The target was small ribosomal subunit protein bS6 from Caminibacter mediatlanticus.

Target sequence: MSLRHYETMVIVKPTLTDEEKEAIIDNIKKVISDFKGEVVAVDNIGVRELAYPIEKFERGHYYIIYYKAPAEAVIELERQLRYNEEVLRFMTVKYETKKDIKRWEEMAKNV

Starting nanobody, numbered sequentially along the chain: QVQLVESGGGLVQAGGSLKVSCAASGRTVSDLSIAWFRQAPGKEREFVSGIIWGILVFYADSVKGRFTISRDNTKNTVSLQMDSLKPEDTAVYYCAATPYIGHLRYSPEGYDYWGQGTQVTVSS

The two are predicted to dock like this:
């Protein structure tokens, strides 16, 4: 089973406590780990404006997670994120070419 | 593979408004990080505003409260509404895009695709 390079942006409600946000991030790490993947970096971007309100929130708390995992991990992670009421949005980018993977490594390293 | 075309530049009086638009082809604007940069004569390109994957918006401090970035998925465009324009806003405005999210979103080096630019001139 070959690990692929992924970047997932997760936007959570800005009103969550630090403990609630930490629990979300810990669960993301657990899902990835359960599929023998590895979280390489977590970029805690913080609260930013949304382009349009989501569930009446005009701002969201943004994380970018850099991880290596099999595709099955991404499927399960996105399923769990979809059903988590505290998650406003998420999006995943897969890095496939040698050039793109090198860029991924640079971004993860500079977190 | 992504092509970007800016439009909407022109001459406007200080205090006026102007809207510049960036039409994308080859990929949906909501699957891209898209930003506006501007370059005045003799200066480096500087970040103005960006929208990451159609959701996360960023503004340079110098334009916050005056400029509004938006997207139109039907037309596959990203637009920058510029209000309360000042002479120092005079520049060529460039649209730039990347499929990545990353920490380099404020720097020109973080973007893979660029438009040709559109001139905005604000007279006093």

All complexes were modelled and all binding outcomes were predicted from those models, so neither was measured.

## Design 1

With Leu56→Ile + Val57→Leu in CDR2, the nanobody was predicted to bind better than the starting sequence. Ile56 still lay against target Arg48 and Tyr62 and also reached Ile11. Leu57 preserved the main-chain hydrogen bond to target Glu49 and the packing against Glu49 and Ala51, while its longer side chain added Leu50. This broader nonpolar contact may have outweighed the separation of binder Ile51 from target Ala51 and of binder Ile55 from target Tyr52. The design became the baseline.

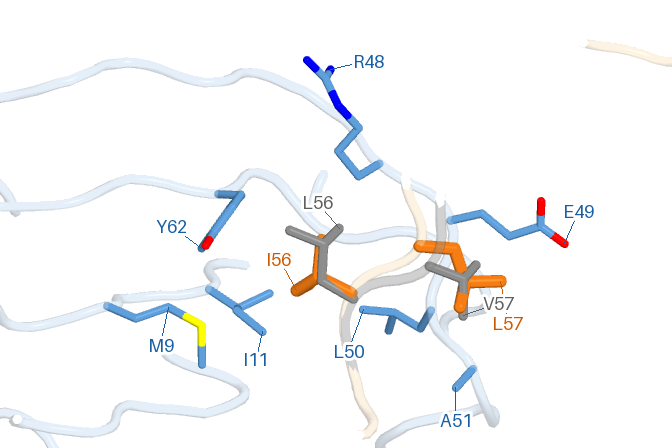
Leu56→Ile + Val57→Leu, with old side chains in gray, new ones in orange and target residues, including Ile11, Arg48, Leu50 and Tyr62, in blue. Only one of the repeated predictions is pictured each time, with dashes for its possible hydrogen bonds; the text counts only contacts that most of the models share.

## Design 2

Predicted affinity was far lower after Phe58→Arg + Tyr106→Gly. In the baseline, the binder's Phe58 ring rested against target Ile45, Arg48 and Tyr62, whereas Tyr106 only grazed Arg48. Neither replacement held a stable contact. Exchanging a well-packed ring for a positive charge beside a target arginine was the likelier cause, although the swaps were not tested separately.

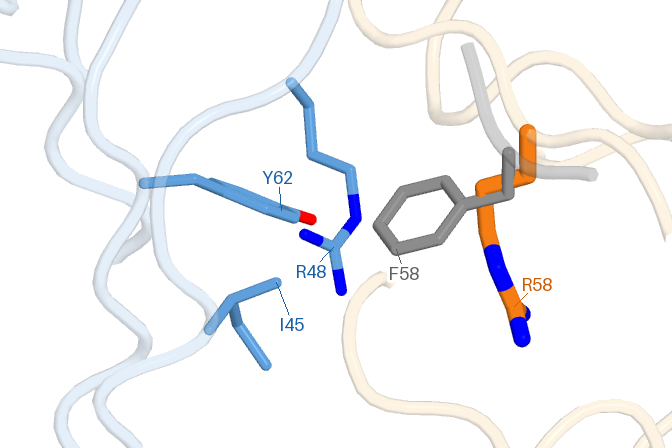
Phe58→Arg beside target Ile45, Arg48 and Tyr62.

## Design 3

Thr28→Asp + Ile52→Leu + His103→Asn ranked lower than the baseline. Binder position 28 had no lasting contact in either form, and Leu52 settled against target Tyr62, which isoleucine had only brushed. Binder Asn103 stayed against target Met107 and gained hydrogen bonds to that residue's backbone and to Tyr66. Further polar contacts appeared, but binder Tyr100 lost its packing with target Val93. With so much apparently gained, the contacts did not readily explain the decline.

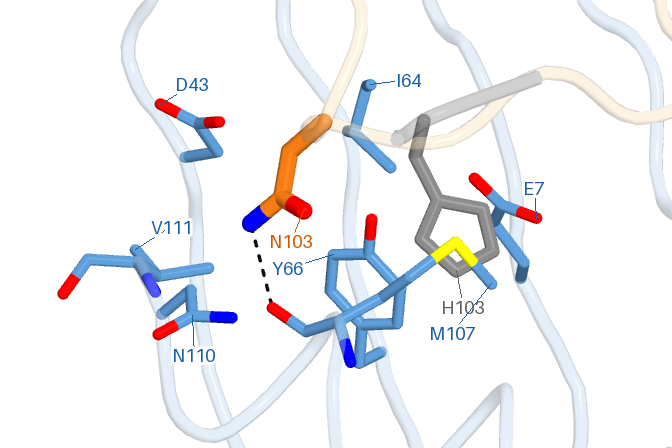
His103→Asn with target residues including Tyr66, Met107 and Asn110.

## Design 4

The CDR3 pair Tyr100→Asn + Ile101→Pro gave a much poorer predicted binder. Tyr100 had covered target Val93, Tyr95 and Asp100, hydrogen bonding to the last, and Ile101 had fitted against target Glu7, Met9 and Val93. Asn100 instead made hydrogen bonds to target Glu7, Tyr95 and Arg103, while Pro101 merely skimmed target Arg103 and Met107. The new polar bonds apparently could not replace hydrophobic coverage of the target's strands, and proline may also have distorted the loop.

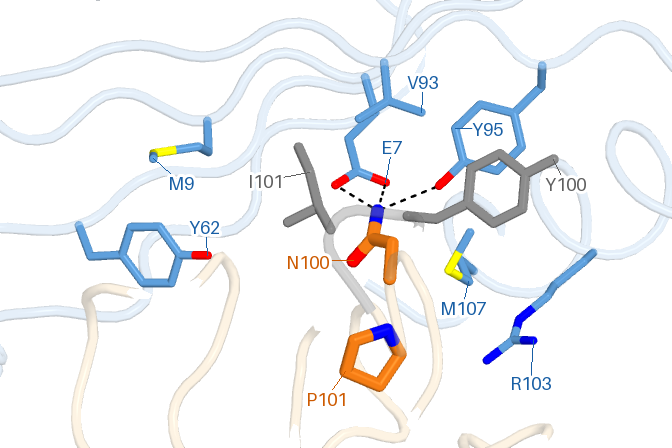
Tyr100→Asn + Ile101→Pro near target Glu7, Met9, Val93, Tyr95 and Arg103.

## Design 5

Gly54→Phe + Leu104→His was predicted to be strongly deleterious. Despite its bulk, Phe54 made no more than glycine's glancing contact with target Ala51 and Tyr52. His104 gave up leucine's contact with target Met107, and binder Ile101 exchanged packing with target Glu7 for Met91. Glycine can adopt backbone conformations that are difficult for other residues, so strain in CDR2 was one possible explanation.

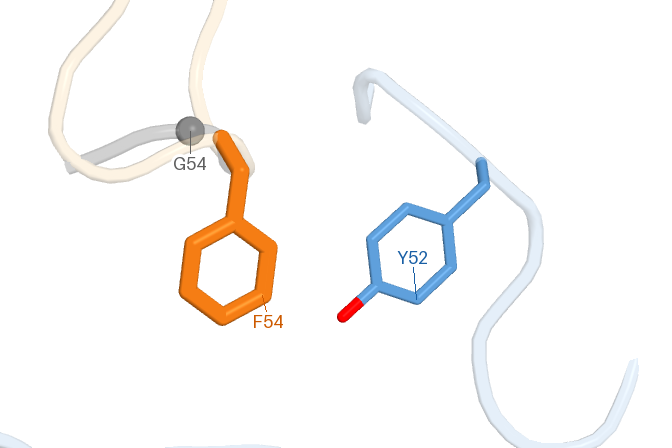
Gly54→Phe next to target Tyr52.

## Design 6

The combination Gly54→Asp + Gly110→Lys ranked far lower than the baseline. Both glycines had been marginal to the interface. Asp54 formed a hydrogen bond to target Tyr52 and a salt bridge to Arg89, the Lys110 backbone bonded to target Arg103, and binder Ile55 gained packing with target Ile11 and Arg89. These gains did not account for the result, which may have reflected lost backbone freedom or the cost of removing water from charged groups.

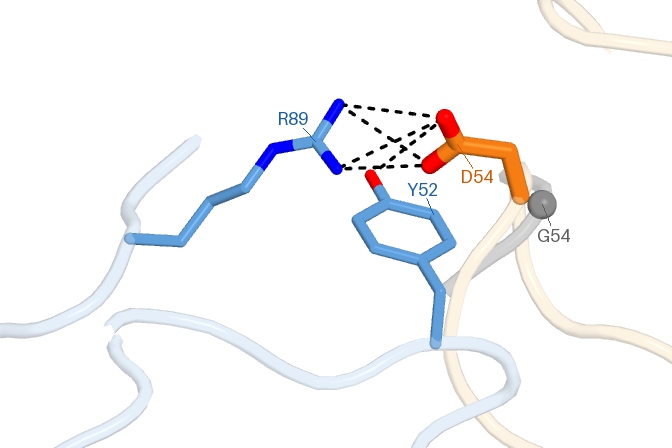
Gly54→Asp with target Tyr52 and Arg89.

## Design 7

A nanobody carrying Gly54→Tyr + Tyr100→Trp was predicted to bind much worse. Tyr54 scarcely reached target Ala51. Trp100 retained the packing with target Val93, Tyr95 and Asp100 and extended it to Arg103, but lacked the hydrogen bond to Asp100. Aromatic and acidic replacements of binder Gly54 had now all accompanied large declines, suggesting that glycine mattered there, though each had come with another swap.

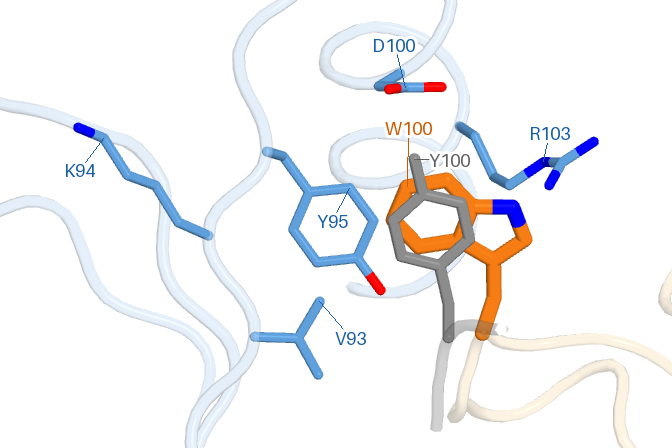
Tyr100→Trp among target Val93, Tyr95, Asp100 and Arg103.

## Design 8

Ile55→Val + Phe58→Gly lowered predicted affinity sharply. Removing the ring eliminated its contacts with target Ile45, Arg48 and Tyr62. Val55 lay against target Tyr62, the main-chain bond to target Ala51 passed from binder position 55 to Gly54, and binder Ile56 left target Ile11, Arg48 and Tyr62 for Ala51. CDR2 thus appeared to have slipped along the target, consistent with Phe58 serving as an anchor.

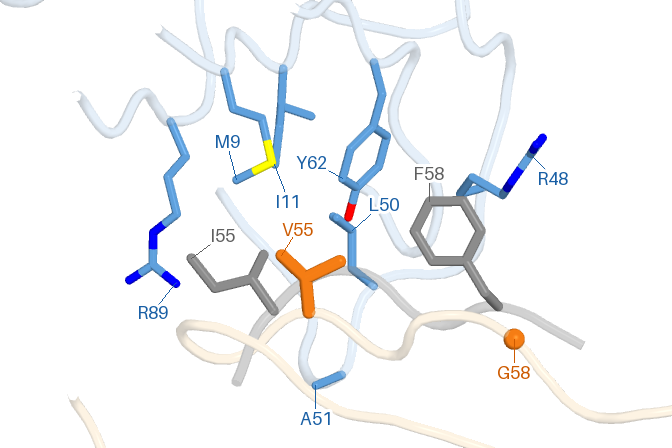
Ile55→Val + Phe58→Gly with target residues including Ile11, Arg48, Ala51 and Tyr62.

## Design 9

Trp53→Arg + Leu104→Ala produced a better predicted binder. Arg53 lay against target Met91 as tryptophan had, presumably through its aliphatic stem, while Ala104 lost leucine's contact with target Met107. The gains lay elsewhere in CDR3: binder Ile101 reached target Met91, binder His103 met target Arg103, and binder Arg105 formed a salt bridge with target Asp43. Either swap might have let the loop seat more closely. That Leu104 could be spared also pointed toward Gly54 as the sensitive position in design 5. Both swaps entered the baseline.

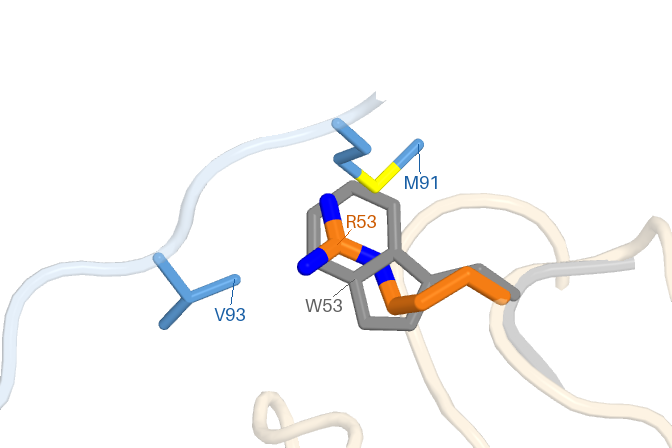
Trp53→Arg beside target Met91 and Val93.

## Design 10

Introducing Ile56→Arg + Pro99→Arg gave a far lower predicted affinity than that of the new baseline. The binder could not be placed reliably, so no new contacts could be assigned. Previously, Ile56 had nestled among target Ile11, Arg48 and Tyr62, and Pro99 had lightly touched target Val93. Long, charged side chains were plausibly hard to accommodate at these sites, particularly beside target Arg48.

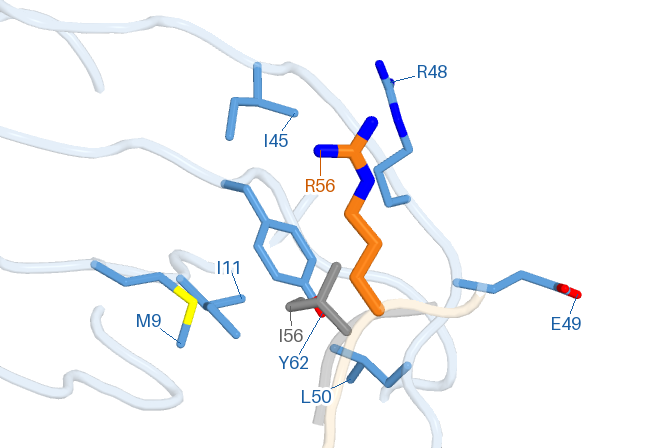
Ile56→Arg with target residues including Ile11, Arg48 and Tyr62.

## Design 11

Tyr59→Trp + Ile101→Val was predicted to be deleterious. Trp59 made fuller contact with target Glu49 than tyrosine had. Val101 kept the backbone hydrogen bond to target Glu7, remained against Met9 and Ile64 and picked up Tyr62, but lost packing with Glu7, Met91 and Val93. Isoleucine's extra carbon probably helped it span this surface, although a penalty from Trp59 could not be excluded.

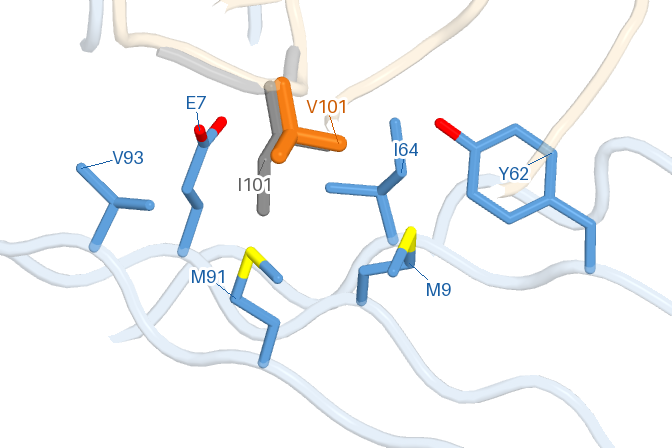
Ile101→Val among target Glu7, Met9, Tyr62, Ile64, Met91 and Val93.

## Design 12

Together, Phe58→Tyr + Tyr100→Phe + Glu109→Tyr were predicted to be roughly neutral. Tyr58 held on to target Arg48 and Tyr62 but not Ile45. Phe100 covered target Val93, Tyr95 and Asp100 without tyrosine's hydrogen bond, and binder position 109 lost its backbone bond to target Arg103. Unless opposing effects cancelled, the rings at binder positions 58 and 100 mattered more than the presence of a hydroxyl. The baseline was retained.

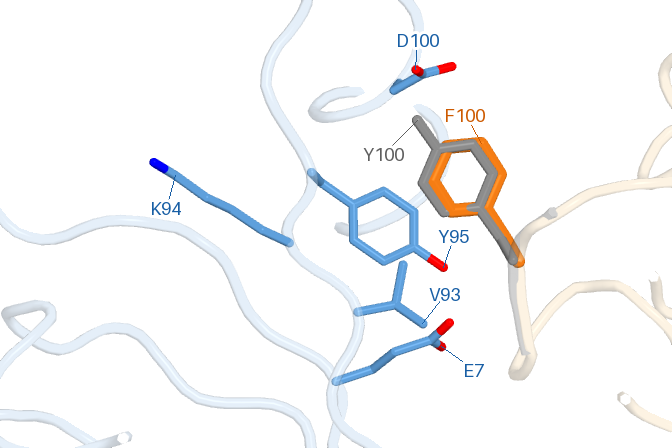
Tyr100→Phe near target Val93, Tyr95 and Asp100.

## Design 13

With Tyr100→Val + Glu109→Asp, the design ranked lower. Of tyrosine's partners, Val100 retained only target Tyr95, and Asp109 lost the backbone bond to target Arg103. Nearby, binder Ile101 lost its hydrogen bond to target Glu7 and its contact with Ile64, and binder His103 parted from target Tyr95. Because design 12 had tolerated losing the bond at position 109, the missing ring was the more probable cause.

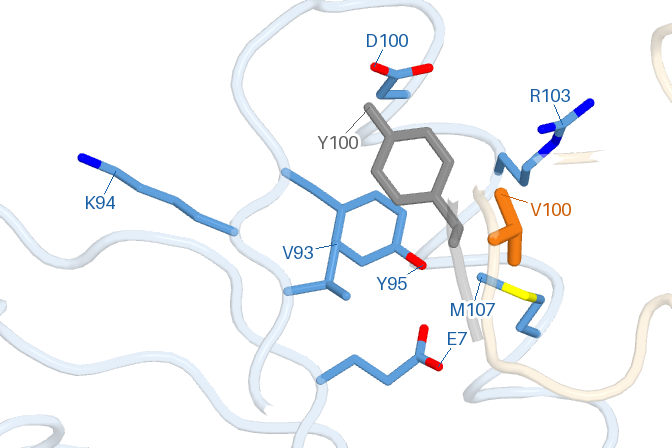
Tyr100→Val with target residues including Glu7, Val93, Tyr95 and Asp100.

## Design 14

Predicted affinity was higher with Ile52→Val + His103→Met + Ser107→Thr. Binder Met103 lay against target Tyr95, Arg103 and Met107, just as histidine had. Val52 remained peripheral, brushing target Tyr62 but no longer Met9, and binder position 107 had no stable contact before or after. The contacts therefore left the gain unexplained, though flexible, nonpolar methionine may have fitted the same neighbours more snugly. All three swaps were carried into the baseline.

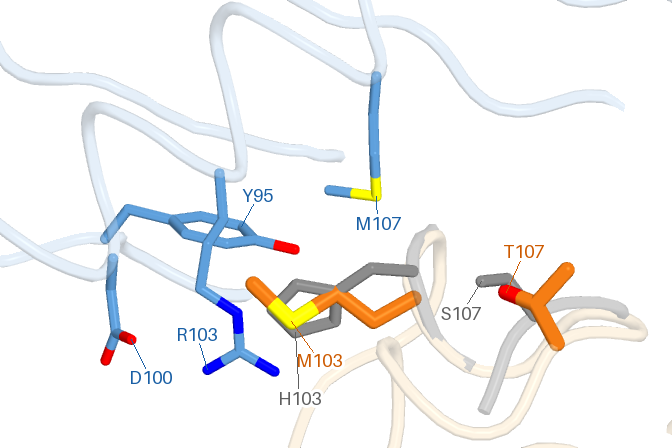
His103→Met + Ser107→Thr with target Tyr95, Asp100, Arg103 and Met107.

## Design 15

Leu57→Tyr + Gly102→Ala yielded a far poorer predicted binder. Tyr57 kept the main-chain bond to target Glu49 and added a hydrogen bond to the backbone of Ala51, but no longer packed against Glu49 or Leu50. Ala102 preserved the backbone bond to target Glu7 while coming up against Ile64 and Tyr66. Lost leucine packing, crowding by the added methyl group, or both could have been responsible.

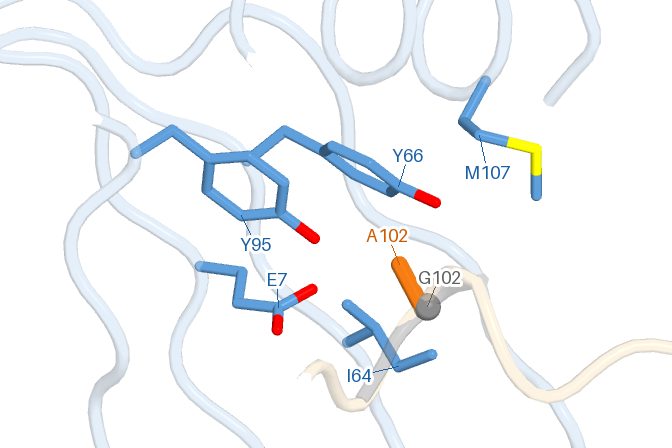
Gly102→Ala near target Glu7, Ile64 and Tyr66.

## Design 16

The variant Tyr100→Phe + Gly102→Glu + Glu109→Tyr was predicted to bind worse. Phe100 retained its packing and reached target Arg103 but lacked the hydrogen bond to Asp100, and Tyr109 disengaged from the target. Glu102 kept the backbone bond to target Glu7, contacted Met107 and formed a salt bridge with Arg103, while binder Met103 lost its hold on target Tyr95 and Arg103. Since the other two swaps had been tolerated in design 12, Glu102 was the likeliest cause, perhaps because it displaced the neighbouring methionine.

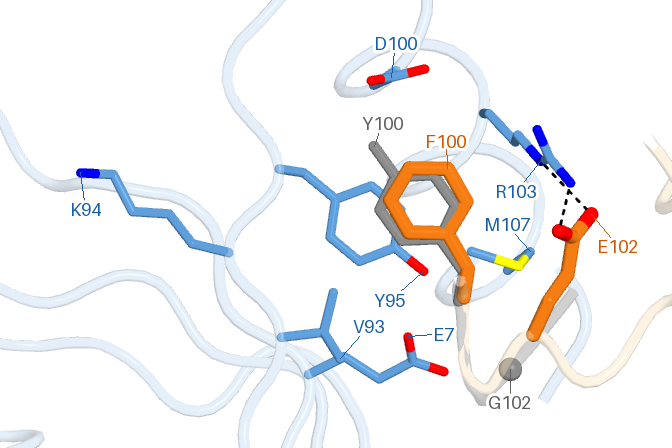
Tyr100→Phe + Gly102→Glu with target residues including Glu7, Tyr95, Arg103 and Met107.

## The final design and the target's preferences

Design 14 was the best overall and was predicted to bind far better than the starting nanobody. It carried Ile52→Val + Trp53→Arg + Leu56→Ile + Val57→Leu + His103→Met + Leu104→Ala + Ser107→Thr, and its interface was modelled with confidence.

Final sequence: QVQLVESGGGLVQAGGSLKVSCAASGRTVSDLSIAWFRQAPGKEREFVSGIVRGIILFYADSVKGRFTISRDNTKNTVSLQMDSLKPEDTAVYYCAATPYIGMARYTPEGYDYWGQGTQVTVSS

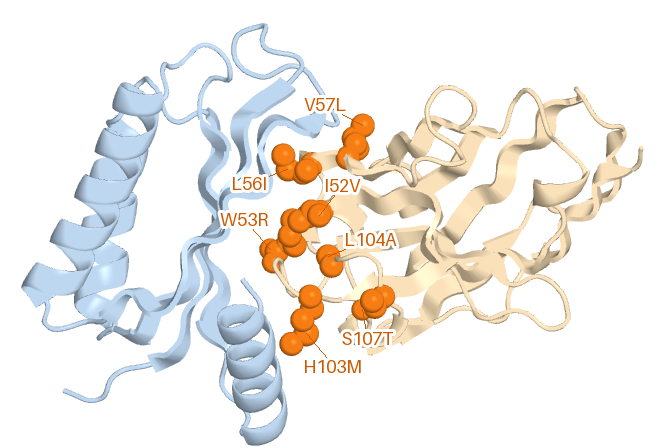
The final complex, with the target in pale blue, the binder in pale orange and side chains that differ from the start as orange spheres.

The predictions favored a binder that combined main-chain hydrogen bonds with closely fitted hydrophobic side chains. In CDR2, this meant pairing the backbone of positions 55 and 57 with target Ala51 and Glu49, placing branched aliphatic residues at 56 and 57, and keeping an aromatic ring at 58 against target Arg48 and Tyr62. Binder position 53 did not need a ring to engage target Met91.

In CDR3, the favored arrangement was tyrosine at 100 over target Val93 and Tyr95, with phenylalanine apparently acceptable, and isoleucine at 101 across target Met9, Ile64, Met91 and Val93. Glycine at 102 bonded through its backbone to target Glu7, and methionine at 103 lay against target Tyr95, Arg103 and Met107. Salt bridges from binder Arg105 to target Asp43 and from binder Asp112 to target Arg103 accompanied this core.

The predictions disfavored replacing binder Gly54 or Gly102, removing the rings at 58 or 100, shortening Ile101, and placing arginine at 56 or 58 beside target Arg48. Because swaps were always made in combination, these assignments remained inferences. Added hydrogen bonds and salt bridges did not rescue predicted affinity in designs that had given up core packing or either of those glycines.